Mutations in a minibinder directed at TilS

The target is tRNA lysidine(34) synthetase TilS from Oceanobacillus massiliensis, a tRNA-modifying enzyme, and the sequence used may be a single domain of it.

Target sequence: MTIPGKVALPDGSTITANFAEHNTEADDFSHSIPAEQVTLPLHIRTRRPGDRMSWKGLNGSKKLKDIFIDAKIPLSERETWPLVTDAQEEILWLVGLKKGQANTQQKQGPAIRLYFEKGNI

Starting binder, 67 residues: QQSIAEIVAEMRRELKGMPDRAFDGFRKSLEAAKSKAEKENAIQFFEHQIKVKGIPFSKEHFEKLRQ

This is the structural model for those sequences.
């Protein structure tokens, strides 16, 4: 996806990406990523077999299957659950469930800010 | 013709104050671009980073990348 940009999902929800000057996390439905940790283009997709994520405080990575199980996400919802990757296929955000690894020591500086908005039918 | 890596290396010498990870991310974004639109977006993102940090820069290298 290009930035600034908005992508519509099949259920009418949207993911918006913008350039930002500050890296401030607000809630579960937005994510800010320091620019130095981002390789463009970003991709919005659903899970693939063997997908894994890393985040701050985790040694190594964890399977998306286990993240969904821990969050009690029904199997029927997993195949349509959106996620955002960078150009290197690193998962930056499992939308609404898990934020990928980010340098949280820096609150000022260039960033990308992602937003999720639940759509109507 | 100069490669993406050579042009970015020249920019790295000119743009004092940008972190090494930002140049690596920029180079990787340019190499991953599959269209003129994706390439332009990578350039605009790097320009945004430079402007936010208040670093002066010349357009010459960006014009080479746009060709």
């Amino acid at each position: 996806m290009t930035i600034p940009g908005k992508v519509a999902l099949p259920d009418g929800s949207t993911i918006t990406a913008n350039f930002a000057e500050h890296n401030t996390e607000a809630d579960d439905f937005s994510h800010s990523i320091p620019a130095e940790q981002v390789t463009l283009p970003l991709h919005i997709r659903t899970r693939r077999p063997g997908d894994r994520m890393s985040w701050k405080g985790l040694n190594g990575s964890k399977k998306l299957k286990d993240i969904f199980i821990d969050a009690k996400i029904p199997l029927s919802e997993r195949e349509t659950w959106p996620l955002v990757t960078d150009a290197q296929e690193e998962i930056l955000w499992l939308v609404g469930l898990k934020k990928g690894q980010a340098n949280t020591q820096q609150k000022q500086g260039p960033a990308i800010r992602l937003y999720f908005e639940k759509g109507n039918i | 013709q100069q490669s993406i890596a050579e042009i970015v290396a020249e920019m790295r010498r000119e743009l004092k104050g940008m972190p090494d990870r930002a140049f690596d991310g920029f180079r990787k974004s340019l190499e991953a671009a599959k269209s003129k639109a994706e390439k332009e977006n990578a350039i605009q993102f790097f320009e945004h980073q430079i402007k936010v940090k208040g670093i002066p820069f010349s357009k010459e290298h960006f014009e080479k990348l746009r060709q």

The site combines strand residues of the target, including Phe19, Ala20 and Ile112, with loops around Thr2, Ala35 to Pro41, and Pro110. The binder meets it with its second and third helices. Every structure and binding outcome described here is predicted, and none is measured. Each candidate is made from the current lead, initially the starting binder, and compared with it.

1. Binder Ala22, in helix 2, only grazes target Glu36 and is mutated to Ile. The mutation is predicted to strengthen binding, and this candidate becomes the current lead. Ile22 rests against Glu36, probably because its longer, branched side chain covers a part of the glutamate that a methyl group cannot reach.

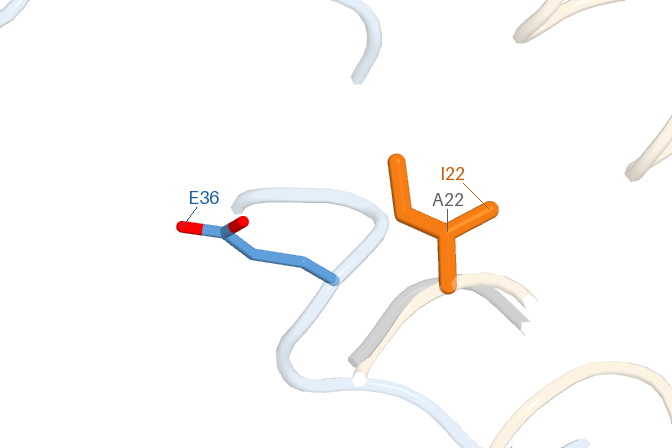
Ala22 to Ile beside target Glu36, with the old side chain in gray, the new one in orange and target residues in blue. Throughout, dashed lines are the polar contacts of just the one model drawn; a bond that most other predictions lack is treated as absent in the text.

2. Val52 to Trp replaces a helix 3 residue that lies against target Glu21, Gly109 and Pro110. Binding is predicted to weaken, so Val52 stays. The tryptophan keeps these partners and adds target Gln108. Nearby, binder His48 gains target Pro110 but loses its packing against Ala20, and binder Lys53 leaves Pro110. The large ring seems to disturb its neighbours' fit.

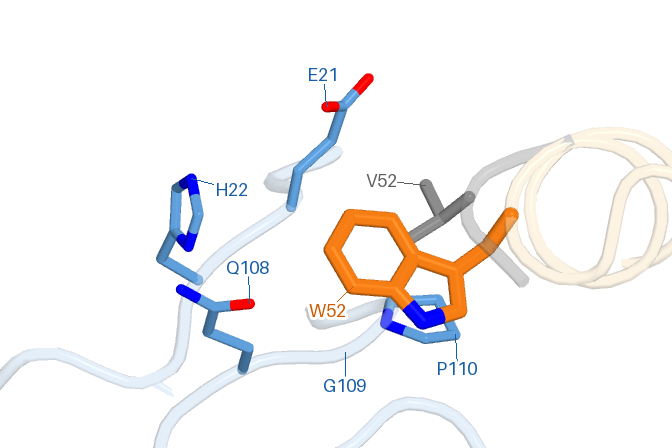
Val52 to Trp, with target Glu21, Gln108, Gly109 and Pro110.

3. Gly17 to Ala alters a binder loop residue that has no lasting contact with the target. This is predicted to be very harmful, and the mutation is dropped. No reliable bound arrangement emerges. Contacts offer no explanation, although the loop may need a backbone conformation that glycine adopts more easily than alanine.

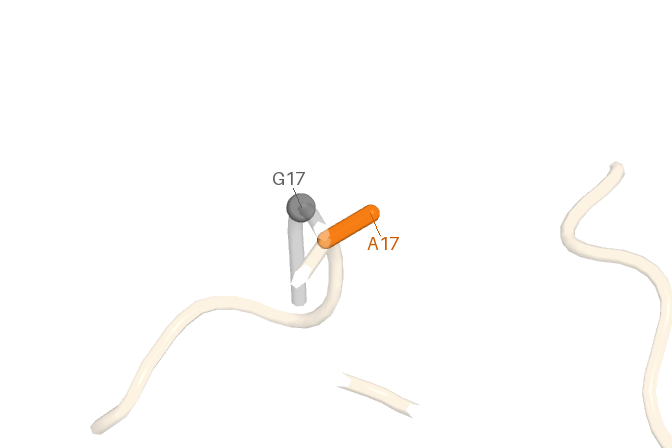
Gly17 to Ala, overlaid on the earlier pose, with no target residue near enough to show.

4. Two helix 3 mutations come together, His48 to Phe and Gln49 to Pro. His48 lies against target Phe19 and Ala20 and hydrogen-bonds to the Ala20 backbone, while Gln49 touches target Ala35 and Pro110. The pair is predicted to weaken binding sharply and is not kept. The binder's placement becomes uncertain. Proline lacks the amide hydrogen that a helix needs and is the natural suspect, but this candidate cannot separate the two mutations.

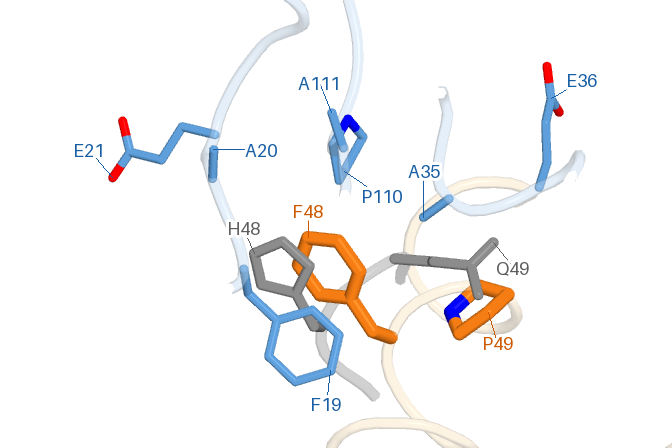
His48 to Phe and Gln49 to Pro, with target Phe19, Ala20, Ala35 and Pro110.

5. Glu38 to Pro is combined with Gln49 to Asn. In helix 3, Glu38 leans on target Pro41, and Gln49 on target Ala35 and Pro110. The prediction is for much weaker binding, and the current lead stands. No dependable complex is obtained. Proline could distort the helix, and the shorter, polar asparagine could cover its nonpolar partners poorly; either or both may be responsible.

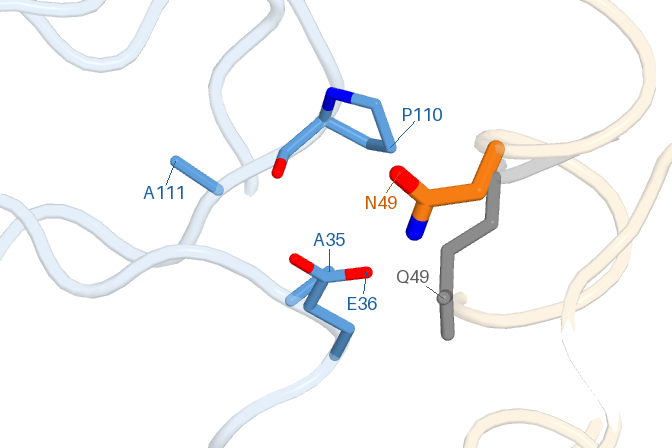
Gln49 to Asn, overlaid on the earlier pose, near target Ala35, Glu36, Pro110 and Ala111.

6. Gln44 to Glu and Val52 to Gly both fall in helix 3, where Gln44 touches target Phe19 and Val52 meets target Glu21, Gly109 and Pro110. Together they are predicted to be severely harmful, and neither is retained. The model cannot settle on a bound position. Glycine removes a packing side chain and tends to loosen helices, while glutamate puts a charge beside an aromatic ring, but their separate effects are unknown.

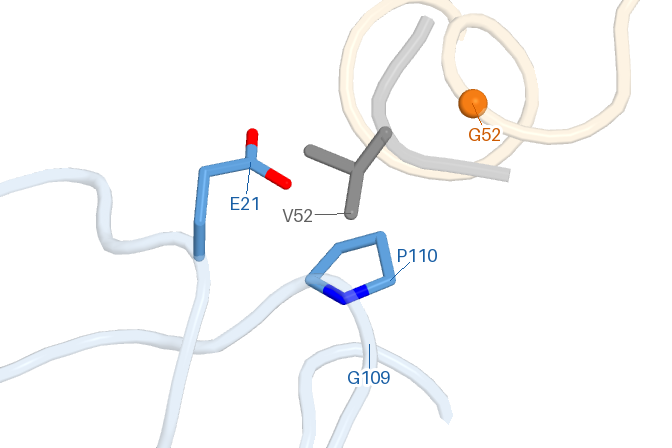
Val52 to Gly, with target Glu21, Gly109 and Pro110.

7. Binder Ala37, a helix 3 residue without a consistent target contact, is mutated to Glu. A large loss of binding is predicted, and the current lead keeps its alanine. The candidate has no trustworthy docked structure. Since there is no contact to lose, the interface does not account for this result.

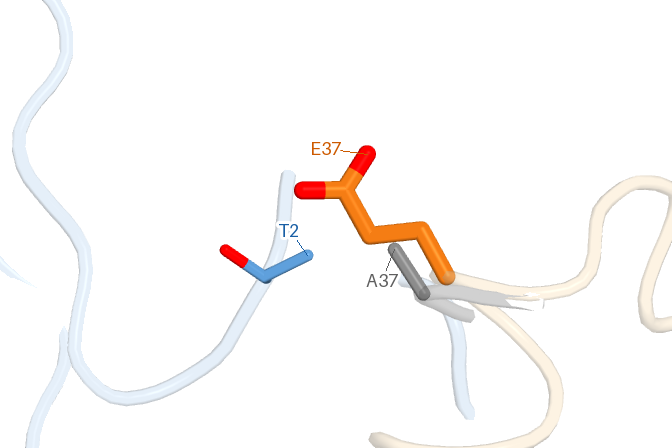
Ala37 to Glu beside target Thr2.

8. Gln49 to His, made alone, changes the binder side chain facing target Ala35 and Pro110. It is predicted to weaken binding greatly and is set aside. Here too the complex is poorly defined. A rigid, polar ring may be a bad match for the space between these two nonpolar residues.

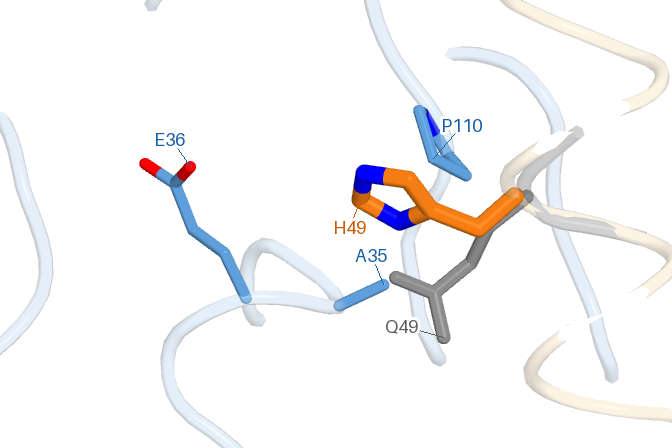
Gln49 to His, with target Ala35, Glu36 and Pro110.

9. His48 to Phe is now made singly, replacing the side chain that contacts target Phe19 and Ala20. The mutation is predicted to be harmless but brings no clear gain, so His48 remains. Phe48 lacks the hydrogen bond to Ala20 and packs against target Phe19, Ala20, Glu21 and Pro110. Meanwhile binder Val52 loses target Gly109, and binder Lys53 loses Pro110. Gains and losses plausibly cancel, and this tolerance points to Pro49 as the main problem in candidate 4.

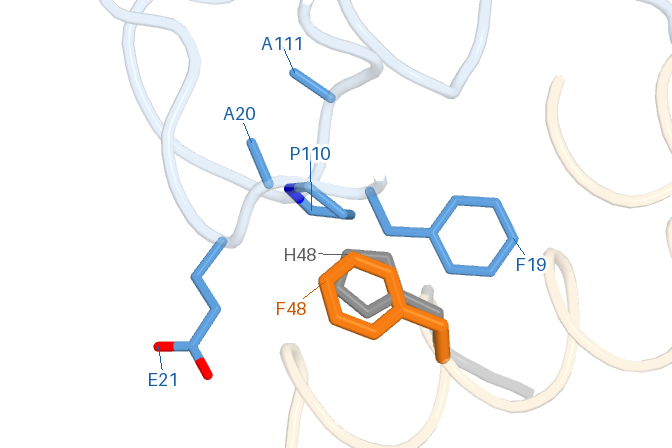
His48 to Phe, with target Phe19, Ala20, Glu21 and Pro110.

10. Asn41 to Phe changes a helix 3 residue that sits against target Thr2 and Ile3 and hydrogen-bonds to the Ile3 backbone. Predicted binding is far weaker, and Asn41 is preserved. No convincing bound structure is found. Phenylalanine cannot supply that hydrogen bond, and its ring is probably too large for a position so close to the target's main chain.

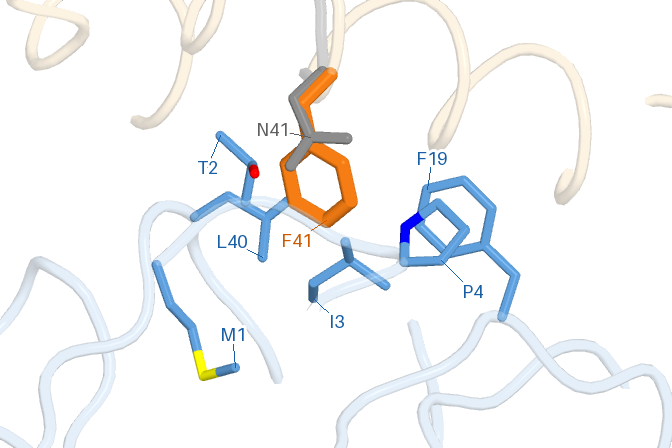
Asn41 to Phe, overlaid on the earlier pose, near target Thr2, Ile3, Phe19 and Leu40.

11. This candidate carries Gly25 to Arg, Ala37 to Glu and Gln49 to Ile. Gly25, in helix 2, just brushes target Thr39, Ala37 has no regular partner, and Gln49 touches target Ala35 and Pro110. The combination is predicted to be helpful, and all three mutations pass into the current lead. Arg25 lies along target Gln37 and Val38, hydrogen-bonds to Thr39, Gln88 and the Glu36 backbone, and forms a salt bridge with Asp86. Binder Glu37 touches target Thr2, and Ile49 presents a nonpolar surface to Ala35 and Pro110. The arginine network is a plausible source of the gain, though no mutation can be credited individually. Glu37, predicted to be very harmful alone, is accommodated in this company, so its effect appears to depend on context.

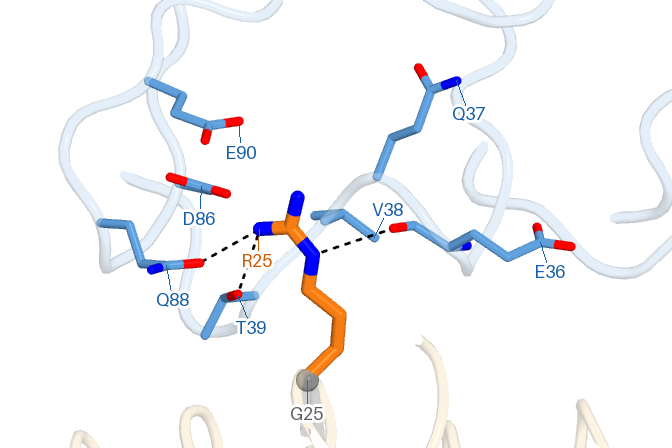
Gly25 to Arg, with target Glu36, Gln37, Val38, Thr39, Asp86 and Gln88.

12. Lys16 to Pro affects a binder loop residue that makes no sustained contact with the target. The mutation is predicted to weaken binding and is not carried forward. Pro16 makes no such contact either, so any cause is probably indirect, perhaps a restriction of the loop next to Gly17.

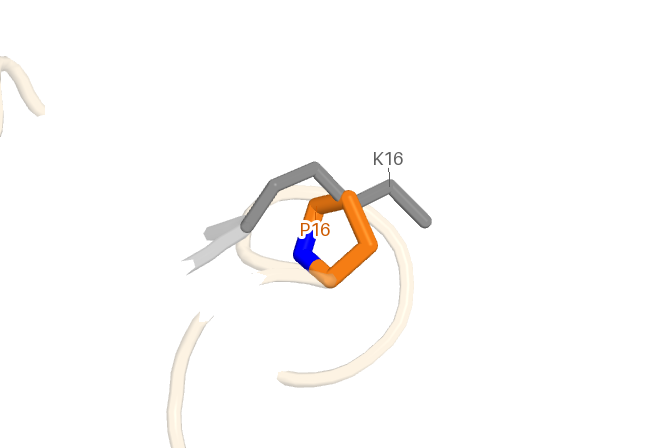
Lys16 to Pro, with no target residue within drawing distance.

13. Arg25 to Met replaces the binder side chain that bonds with target Glu36, Thr39, Asp86 and Gln88. This is predicted to be harmful, and the arginine stays. Met25 still lies along target Glu36, Gln37 and Val38, but the hydrogen bonds and salt bridge are gone. A new hydrogen bond from binder Lys28 to target Gln88 does not make up the difference. The comparison suggests that arginine's charged tip contributes beyond the packing of its long stem.

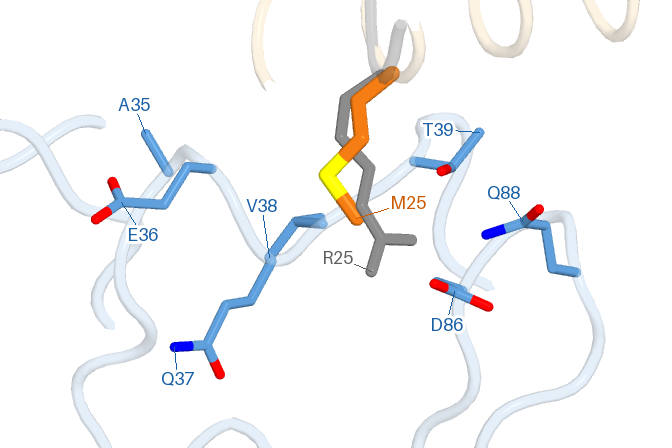
Arg25 to Met, with target Glu36, Gln37, Val38, Thr39, Asp86 and Gln88.

14. Arg21 to Lys, in helix 2, is paired with Lys53 to Tyr, in helix 3. In the current lead, Arg21 has only marginal contact with target Glu36, and Lys53 touches target Pro110. Stronger binding is predicted, and the candidate takes over as the current lead. Lys21 packs against Glu36, as binder Pro19 and Arg25 now also do, and Tyr53 rests on Pro110. Aromatic rings often pair well with proline, so that contact, the closer fit around Glu36, or both could explain the gain.

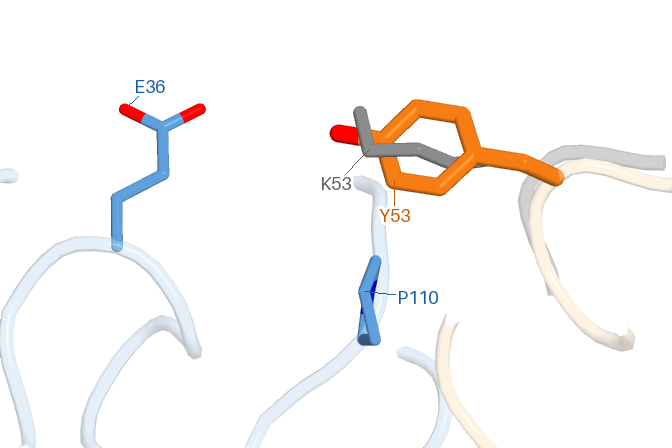
Lys53 to Tyr, with target Glu36 and Pro110.

15. Phe45 to Lys replaces a helix 3 residue surrounded by target Phe19, Ala35, Val38, Leu40, Ala111 and Ile112. The mutation is predicted to weaken binding drastically and is rejected. The binder no longer has a well-defined place on the target. Lysine would probably leave this hydrophobic pocket underfilled while burying an unpaired charge.

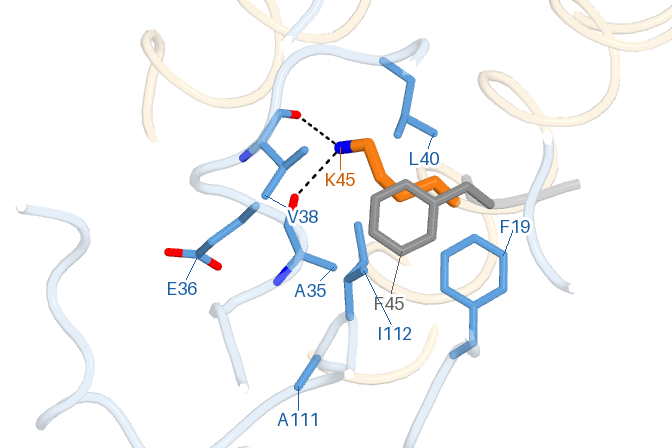
Phe45 to Lys among target Phe19, Ala35, Val38, Leu40, Ala111 and Ile112.

16. Val52 to Leu lengthens the binder side chain lying against target Glu21, Gly109 and Pro110. Modest as the mutation looks, it is predicted to be very harmful, and valine is retained. Leu52 keeps Glu21 and Pro110 but loses Gly109. Three other contacts disappear: binder Pro19 with target Glu36, binder Ile22 with target Ala35, and binder Gln44 with target Phe19. The whole binder may be shifting. The larger tryptophan cost less in an earlier lead, so shape may matter here more than size alone.

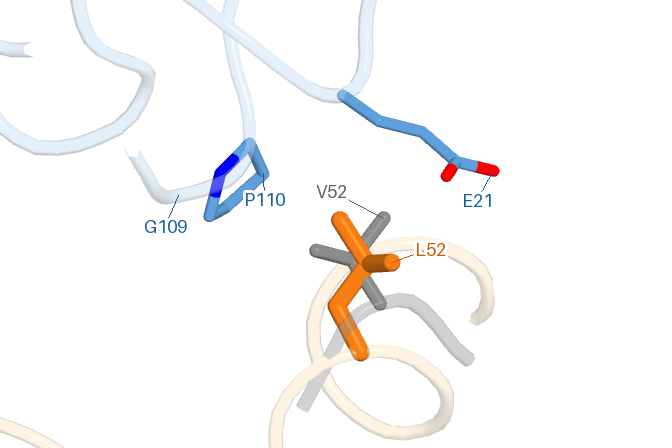
Val52 to Leu, with target Glu21, Gly109 and Pro110.

The best design overall is candidate 14, which has a confidently modelled interface and is predicted to bind far better than the starting binder. It carries Arg21 to Lys, Ala22 to Ile, Gly25 to Arg, Ala37 to Glu, Gln49 to Ile and Lys53 to Tyr.

Final sequence: QQSIAEIVAEMRRELKGMPDKIFDRFRKSLEAAKSKEEKENAIQFFEHIIKVYGIPFSKEHFEKLRQ

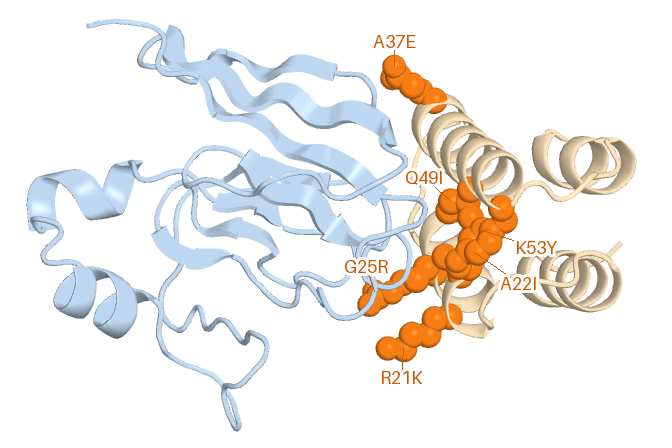
The whole final complex, with the target in pale blue, the binder in pale orange and the side chains that differ from the start as orange spheres.

For this target, the predictions favor a binder whose helix 3 fills the hydrophobic pocket with Phe45, reaches the target's Ile3 backbone with the small amide of Asn41, and places compact Val52 against the target's Gly109 and Pro110. Binder position 48 accepts either His or Phe. Nonpolar Ile49 and aromatic Tyr53 appear to suit target Pro110, although each arrived with other mutations. On helix 2, the predictions favor Ile22 against target Glu36 and Arg25 reaching the polar cluster of target Thr39, Asp86 and Gln88. They disfavor lysine in the pocket, a bulky ring at binder position 41, Leu or Trp at 52, and His at 49. Prolines in helix 3 appear only in combinations that fare badly, and the binder loop at Lys16 and Gly17 is best left unchanged even though neither residue holds the target.